# Substitutions in a minibinder against a putative SnoaL-like enzyme

Target, a putative SnoaL-like aldol condensation-catalyzing enzyme from Actinomycetes: MTGTDPTQDDQAKRNTEIVLTAMRELFGQKDLTAIDRYWAEPYVQHSPQMPNGLSTLRSVVPGLEGFSWEPQRTAAQGDLVFRHSIVHGWAPNPVAIVDIFRLENGRIVEHWDVVQDIVAADASANGNPMV

Starting minibinder, 63 residues: SEQEIIYKARFSMYQFYRKQLKKAEKKRKKFGDDDPEIQDAIKFNERRVRIFKRRMEEVVAQQ

Predicted complex (target, then binder):
């Protein structure tokens, strides 16, 4: 007989809060010291524009002028956090991004993303926003 | 080295936005200069290319 491990539910909730806080501080506030608080090496990157390692985040973030995130939904599975967002300033028009983060010991150590161009609600077959 | 990693990240971003600029320039050649969405895309990508080119050069200058 196996019982539910409530520490897994607490870990998923805390990991989600960490990701949201980390992304708000780093990208929303442009606070590079957030990397030292919420990320750890080795940092494995799967986004095709970025090499591995945290110095890449420090190097790139200041150049993303006008960059902003509007998180819409989150989910967690094990040590993964999924965040579905509207992102401004990555491209000329807003994009939808799903970011996937893996955490170890409360620190972000791995990242994937999926990026999709946004079609406005009034140009959509269903009239709904994409995010 | 950390400087090599920093340069590589900035170069990758430079290449990404340079590719996007080339795509927007192809659209301008094909569809003309009058589309404000194409013009906005060119301006945005030109600025990003300039930003990351300058930031690459800053890494070299700091050596």

The target site comprised a helical stretch (S55, T56, S59, V60, P62, G63), its flanking loops (P48 to P51, L64 and E65), and a loop from G89 to N93. Binder helices 1 and 2 lay across it. None of the binders was made or assayed, and all structures and outcomes were computed. Each variant was built on the current lead, initially the starting design, and all substitutions were in the binder.

## Y17->W and R47->P

Grafting Y17->W and R47->P onto the current lead was predicted to loosen its grip greatly. Y17 in helix 1 had hydrogen-bonded to the backbone of target W90, and R47 in helix 2 had formed a salt bridge with target E65. The variant could not be placed reliably. Proline may have disrupted the helix, although both polar contacts were also at risk.

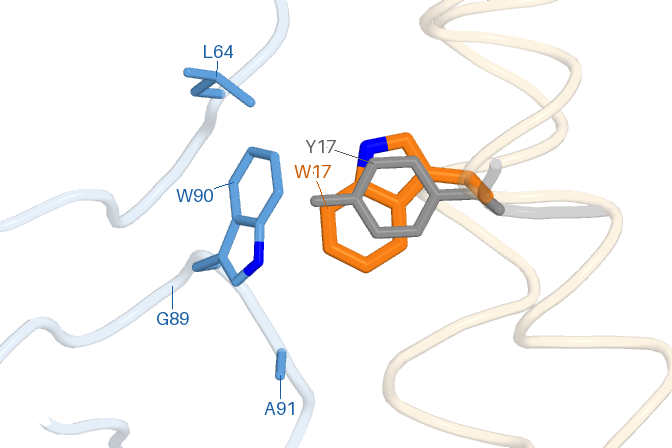
Y17->W overlaid on the earlier pose, with the old side chain gray, the new one orange, and target L64, G89, W90 and A91 blue. Dashes in these pictures mark polar contacts in a single prediction; only those that persist from model to model count as bonds in the text.

## F52->L and R55->Q

The pair F52->L and R55->Q fell far short of the current lead in predicted binding. In helix 2, F52 had rested against target V60, G63 and L64, while R55 had contacted target P62 and hydrogen-bonded to the S59 backbone. No dependable pose emerged, possibly because the shorter side chains could not reach these partners.

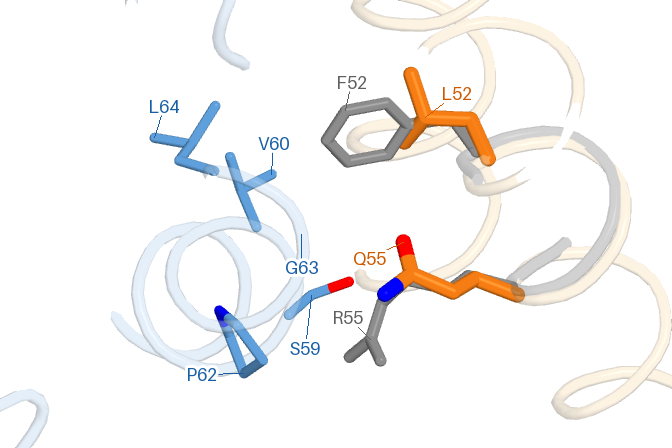
F52->L and R55->Q overlaid on the earlier pose, beside target S59, V60, P62, G63 and L64.

## I5->A and N45->Y

Carrying I5->A and N45->Y, the modelled complex appeared more stable, and this variant became the current lead. Position 5 in helix 1 only grazed the target before and after. In helix 2, Y45 packed against target P92, which asparagine had merely brushed. Aromatic rings pair well with proline, which may explain a gain despite the loss of binder R10's hydrogen bond to target S59, but neither substitution was examined alone.

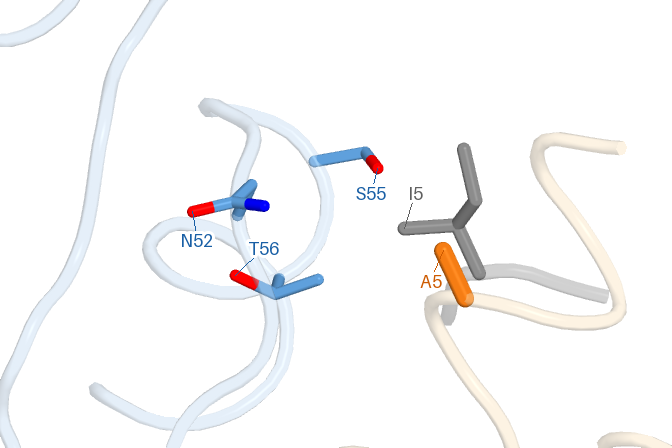
I5->A beside target N52, S55 and T56.

## M13->R and E37->M

For the M13->R and E37->M variant, predicted binding was much worse. M13 in helix 1 had lain against target V60 and W90, and E37 in helix 2 had hydrogen-bonded to target N93. The new binding geometry was uncertain. Placing a charge among nonpolar groups was a plausible cost, as was removing the hydrogen-bonding carboxylate.

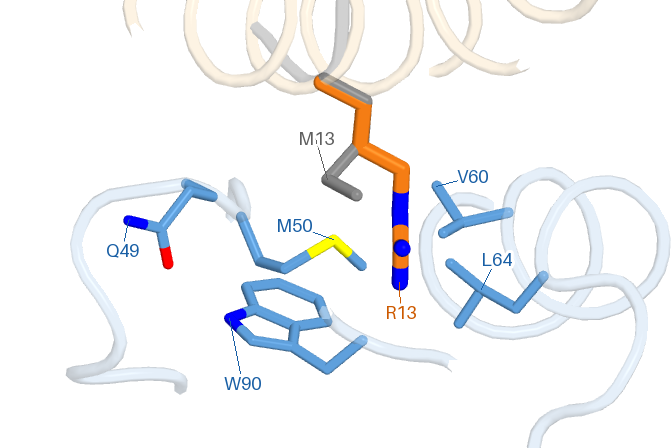
M13->R overlaid on the earlier pose, among target Q49, M50, V60, L64 and W90.

## M13->L and R48->H

With M13->L and R48->H, the binder was expected to bind worse than the current lead. L13 kept methionine's partners and added target Q49. R48 in helix 2 had contacted target L64 and hydrogen-bonded to the E65 and G89 backbones, whereas histidine scarcely reached the target. Binder F52 also lost contact with target V60. The missing hydrogen bonds seemed the likeliest cause.

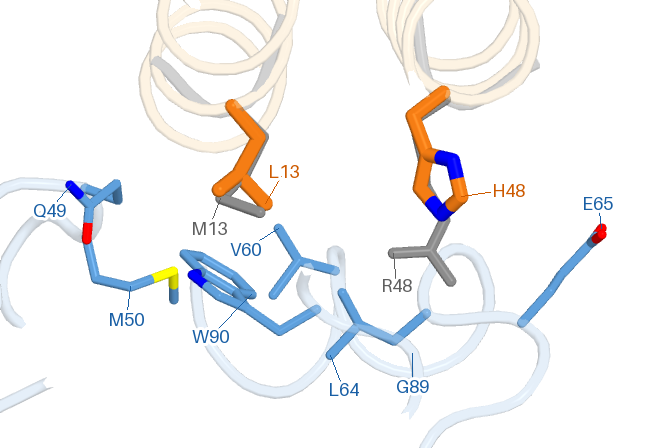
M13->L and R48->H with target Q49, V60, L64, E65, G89 and W90.

## K8->E and F52->Y

Introducing K8->E and F52->Y loosened the current lead's predicted grip. Position 8 in helix 1 stayed at the fringe of target P51. Y52 retained target V60 and G63 and hydrogen-bonded to the V60 backbone, but lost L64. That bond may not have repaid the cost of burying a hydroxyl, though the charge reversal could also have contributed.

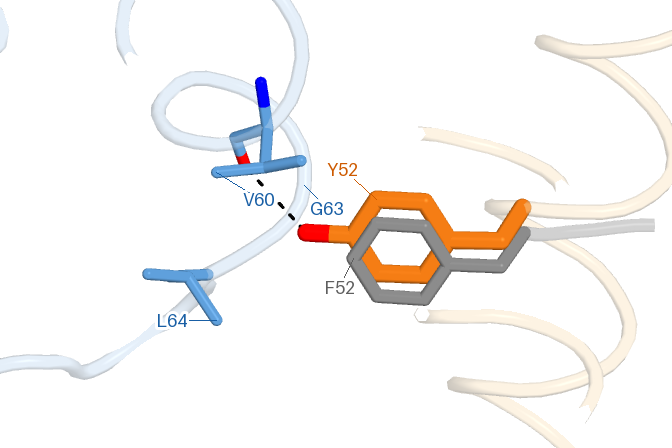
F52->Y beside target V60, G63 and L64.

## F16->Y and F52->W

The combination of F16->Y and F52->W roughly matched the current lead in predicted binding and was not retained. In helix 1, Y16 stayed against target W90 and added a hydrogen bond to it, but lost Q49. W52 covered target V60 and G63 without L64. Elsewhere, binder R10 regained its bond to target S59, R55 reached target G63, and R48 exchanged contact with target L64 for a salt bridge to E65. Gains and losses apparently cancelled.

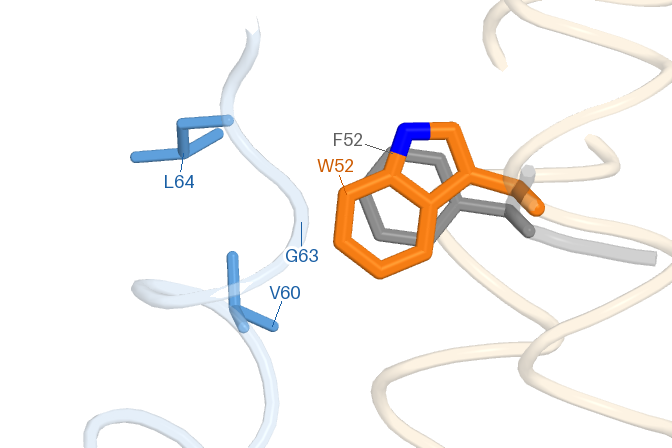
F52->W beside target V60, G63 and L64.

## K8->R and A9->E

With K8->R and A9->E, the modelled complex appeared far less stable than that of the current lead. K8 had been peripheral, but A9 in helix 1 had fitted against target P51 and T56. No trustworthy pose was obtained. A larger, charged side chain probably did not fit the space that alanine had occupied.

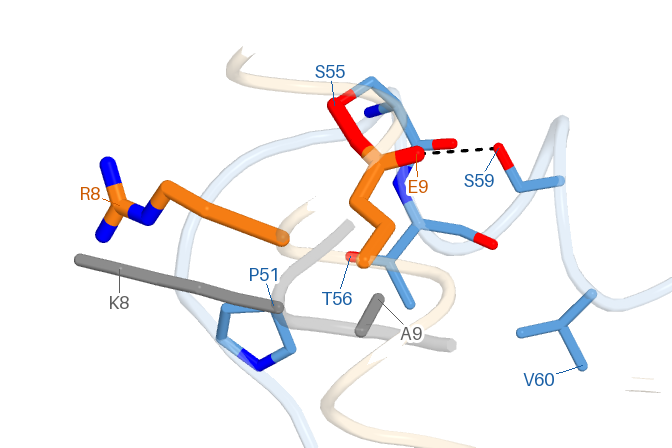
K8->R and A9->E near target P51, S55, T56, S59 and V60.

## S12->Y and F52->M

For the S12->Y and F52->M variant, the computed interface was much weaker. S12 in helix 1 had sat against target Q49, and F52 against the V60, G63 and L64 patch. The variant's placement was unresolved, leaving crowding by tyrosine and loss of the flat ring at 52 as possible causes.

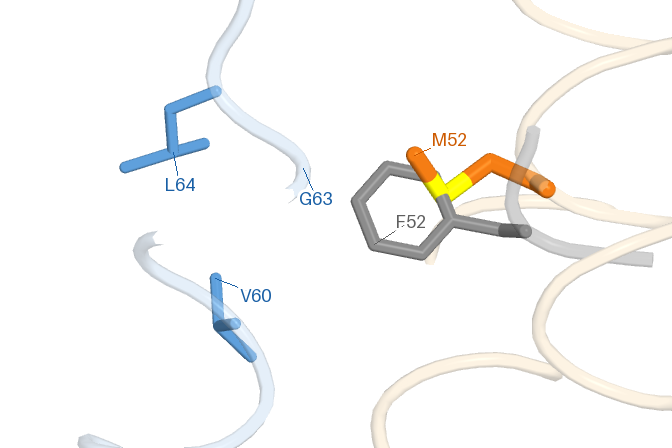
F52->M beside target V60, G63 and L64.

## R47->G and F52->L

Carrying R47->G and F52->L, the binder was predicted to bind far worse than the current lead. Neither new residue held a persistent contact, so R47's salt bridge to target E65 and F52's packing both disappeared. Binder M13, E37 and R48 also lost contact with target V60, N93 and L64, respectively. Glycine may have destabilized helix 2 while leucine left the nonpolar patch uncovered.

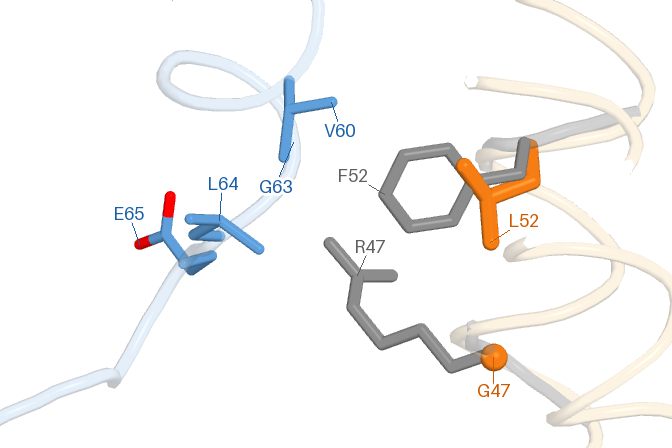
R47->G and F52->L with target V60, G63, L64 and E65.

## R10->F and F52->W

Grafting on R10->F and F52->W improved the predicted grip, and this variant became the current lead. In helix 1, R10 had only skimmed target S59, whereas F10 packed against S59 and V60. W52 retained target V60, G63 and L64. Binder F44 gained target G89, R55 gained target G63, and R48 traded target L64 for a salt bridge to E65, while M13 withdrew from target V60 and W90.

The two rings plausibly covered the surface around target V60 more fully. W52 had given no net gain alongside Y16, which suggested a role for F10 without isolating it.

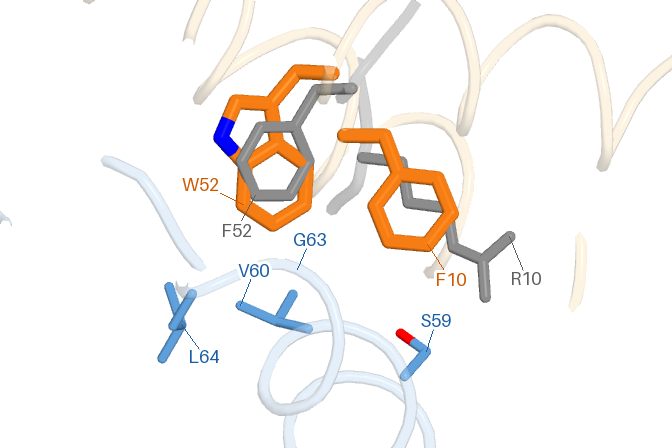
R10->F and F52->W with target S59, V60, G63 and L64.

## A5->M and R48->D

The pair A5->M and R48->D greatly underperformed the current lead in predicted binding. A5 had been marginal, whereas R48 had bonded to the target's E65 and G89 backbones and paired with the E65 side chain. No reliable complex emerged. Aspartate cannot donate those hydrogen bonds and would probably repel E65.

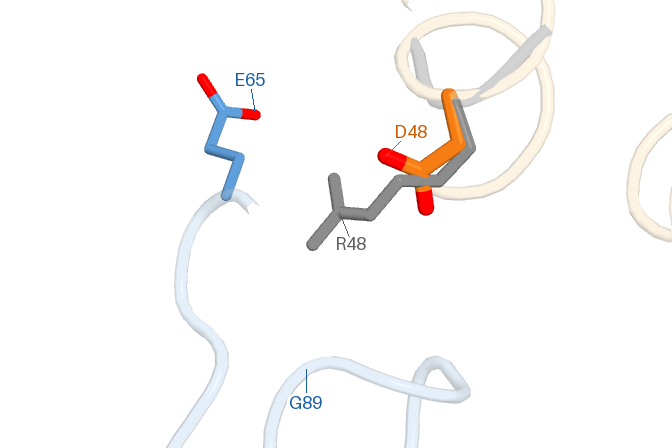
R48->D overlaid on the earlier pose, beside target E65 and G89.

## A41->F and F44->W

Carrying A41->F and F44->W, the modelled complex appeared about as stable as that of the current lead, which was kept. Both helix 2 positions retained their target partners: P92 for position 41, and G89 through P92 for position 44. The extra bulk reached no new residues, and binder R48 lost its hydrogen bond to target G89.

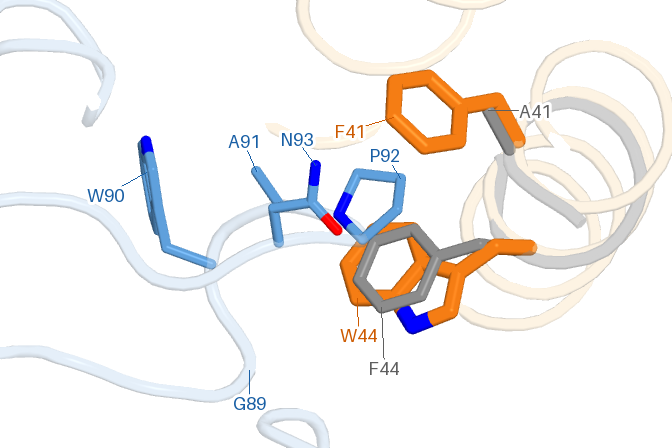
A41->F and F44->W along target G89 to N93.

## E2->Y and F16->S

For the E2->Y and F16->S variant, predicted binding was far weaker. Position 2 in helix 1 remained against target S55. S16 hydrogen-bonded to target Q49 but gave up phenylalanine's packing against W90, and binder M13 lost target Q49. A small polar group seemed a poor replacement for the aromatic contact.

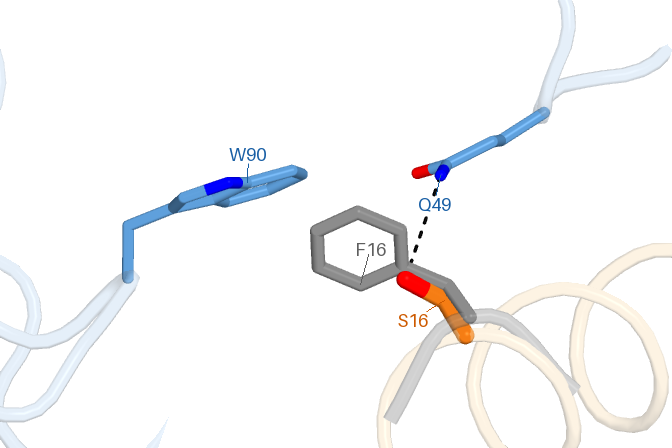
F16->S with target Q49 and W90.

## A5->L and R55->K

With A5->L and R55->K, the binder was expected to bind much like the current lead, and neither substitution was carried forward. L5 still only grazed target P51 and T56. K55 kept contact with target G63 but lost the bond to the S59 backbone, while binder M13 regained target W90. That bond appeared either dispensable or compensated.

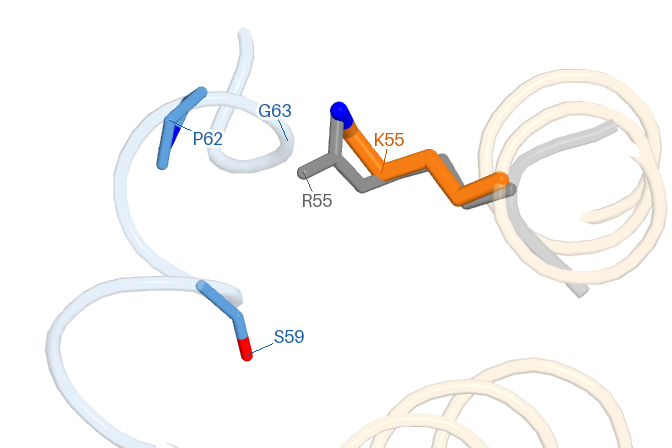
R55->K beside target S59, P62 and G63.

## A5->V and F16->E

Adding A5->V and F16->E to the current lead loosened its predicted grip. V5 settled against target P51, but E16 lost target W90 and hardly reached Q49. Binder M13 shifted from target Q49 to M50 and W90. These new contacts apparently could not offset the loss of the ring at 16.

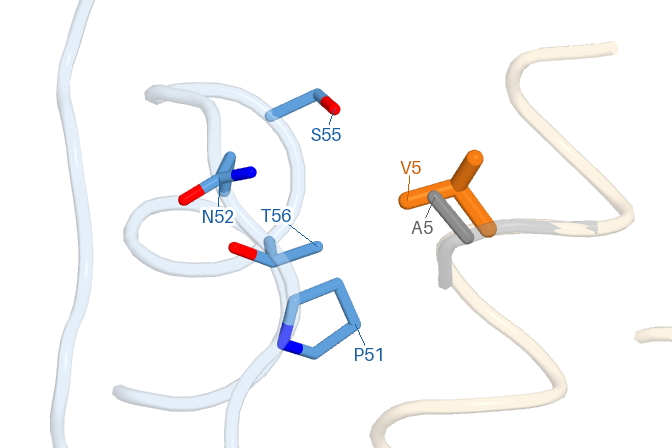
A5->V near target P51, N52, S55 and T56.

## The final design and the target's preferences

The best design carried I5->A, R10->F, N45->Y and F52->W. Its interface was modelled with confidence, and its predicted binding was far better than that of the starting design.

Final sequence: SEQEAIYKAFFSMYQFYRKQLKKAEKKRKKFGDDDPEIQDAIKFYERRVRIWKRRMEEVVAQQ

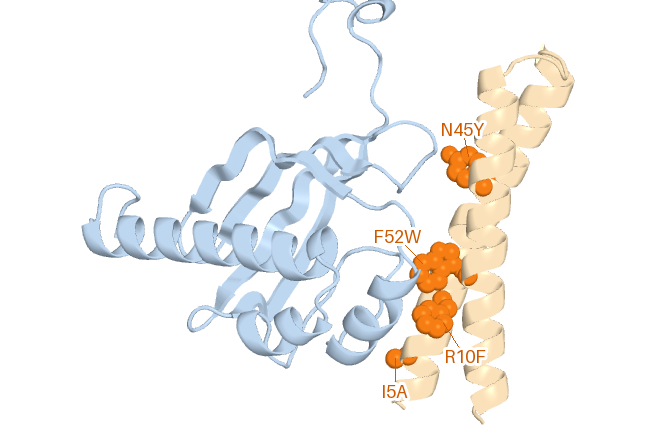
The final complex, with the target pale blue, the binder pale orange, and side chains that differ from the start as orange spheres.

The predictions favored aromatic coverage of two target surfaces, although pairing the substitutions left individual contributions uncertain. Binder F10 and W52 covered target S59, V60, G63 and L64. Binder F16, F44 and Y45 packed along the target's G89 to P92 loop, where binder Y17 supplied a hydrogen bond to the backbone. Arginines at binder positions 47 and 48 were favored opposite target E65, with R48 also reaching the E65 and G89 backbones.

Binder position 5 appeared permissive and position 55 tolerated lysine, while extra bulk at 41 and 44 brought no net benefit. The predictions favored keeping A9 and S12 small and M13 uncharged. They disfavored variants that removed the ring at 16 or 52, put tyrosine at 52, shortened R48 or reversed its charge, or placed proline or glycine at helical position 47.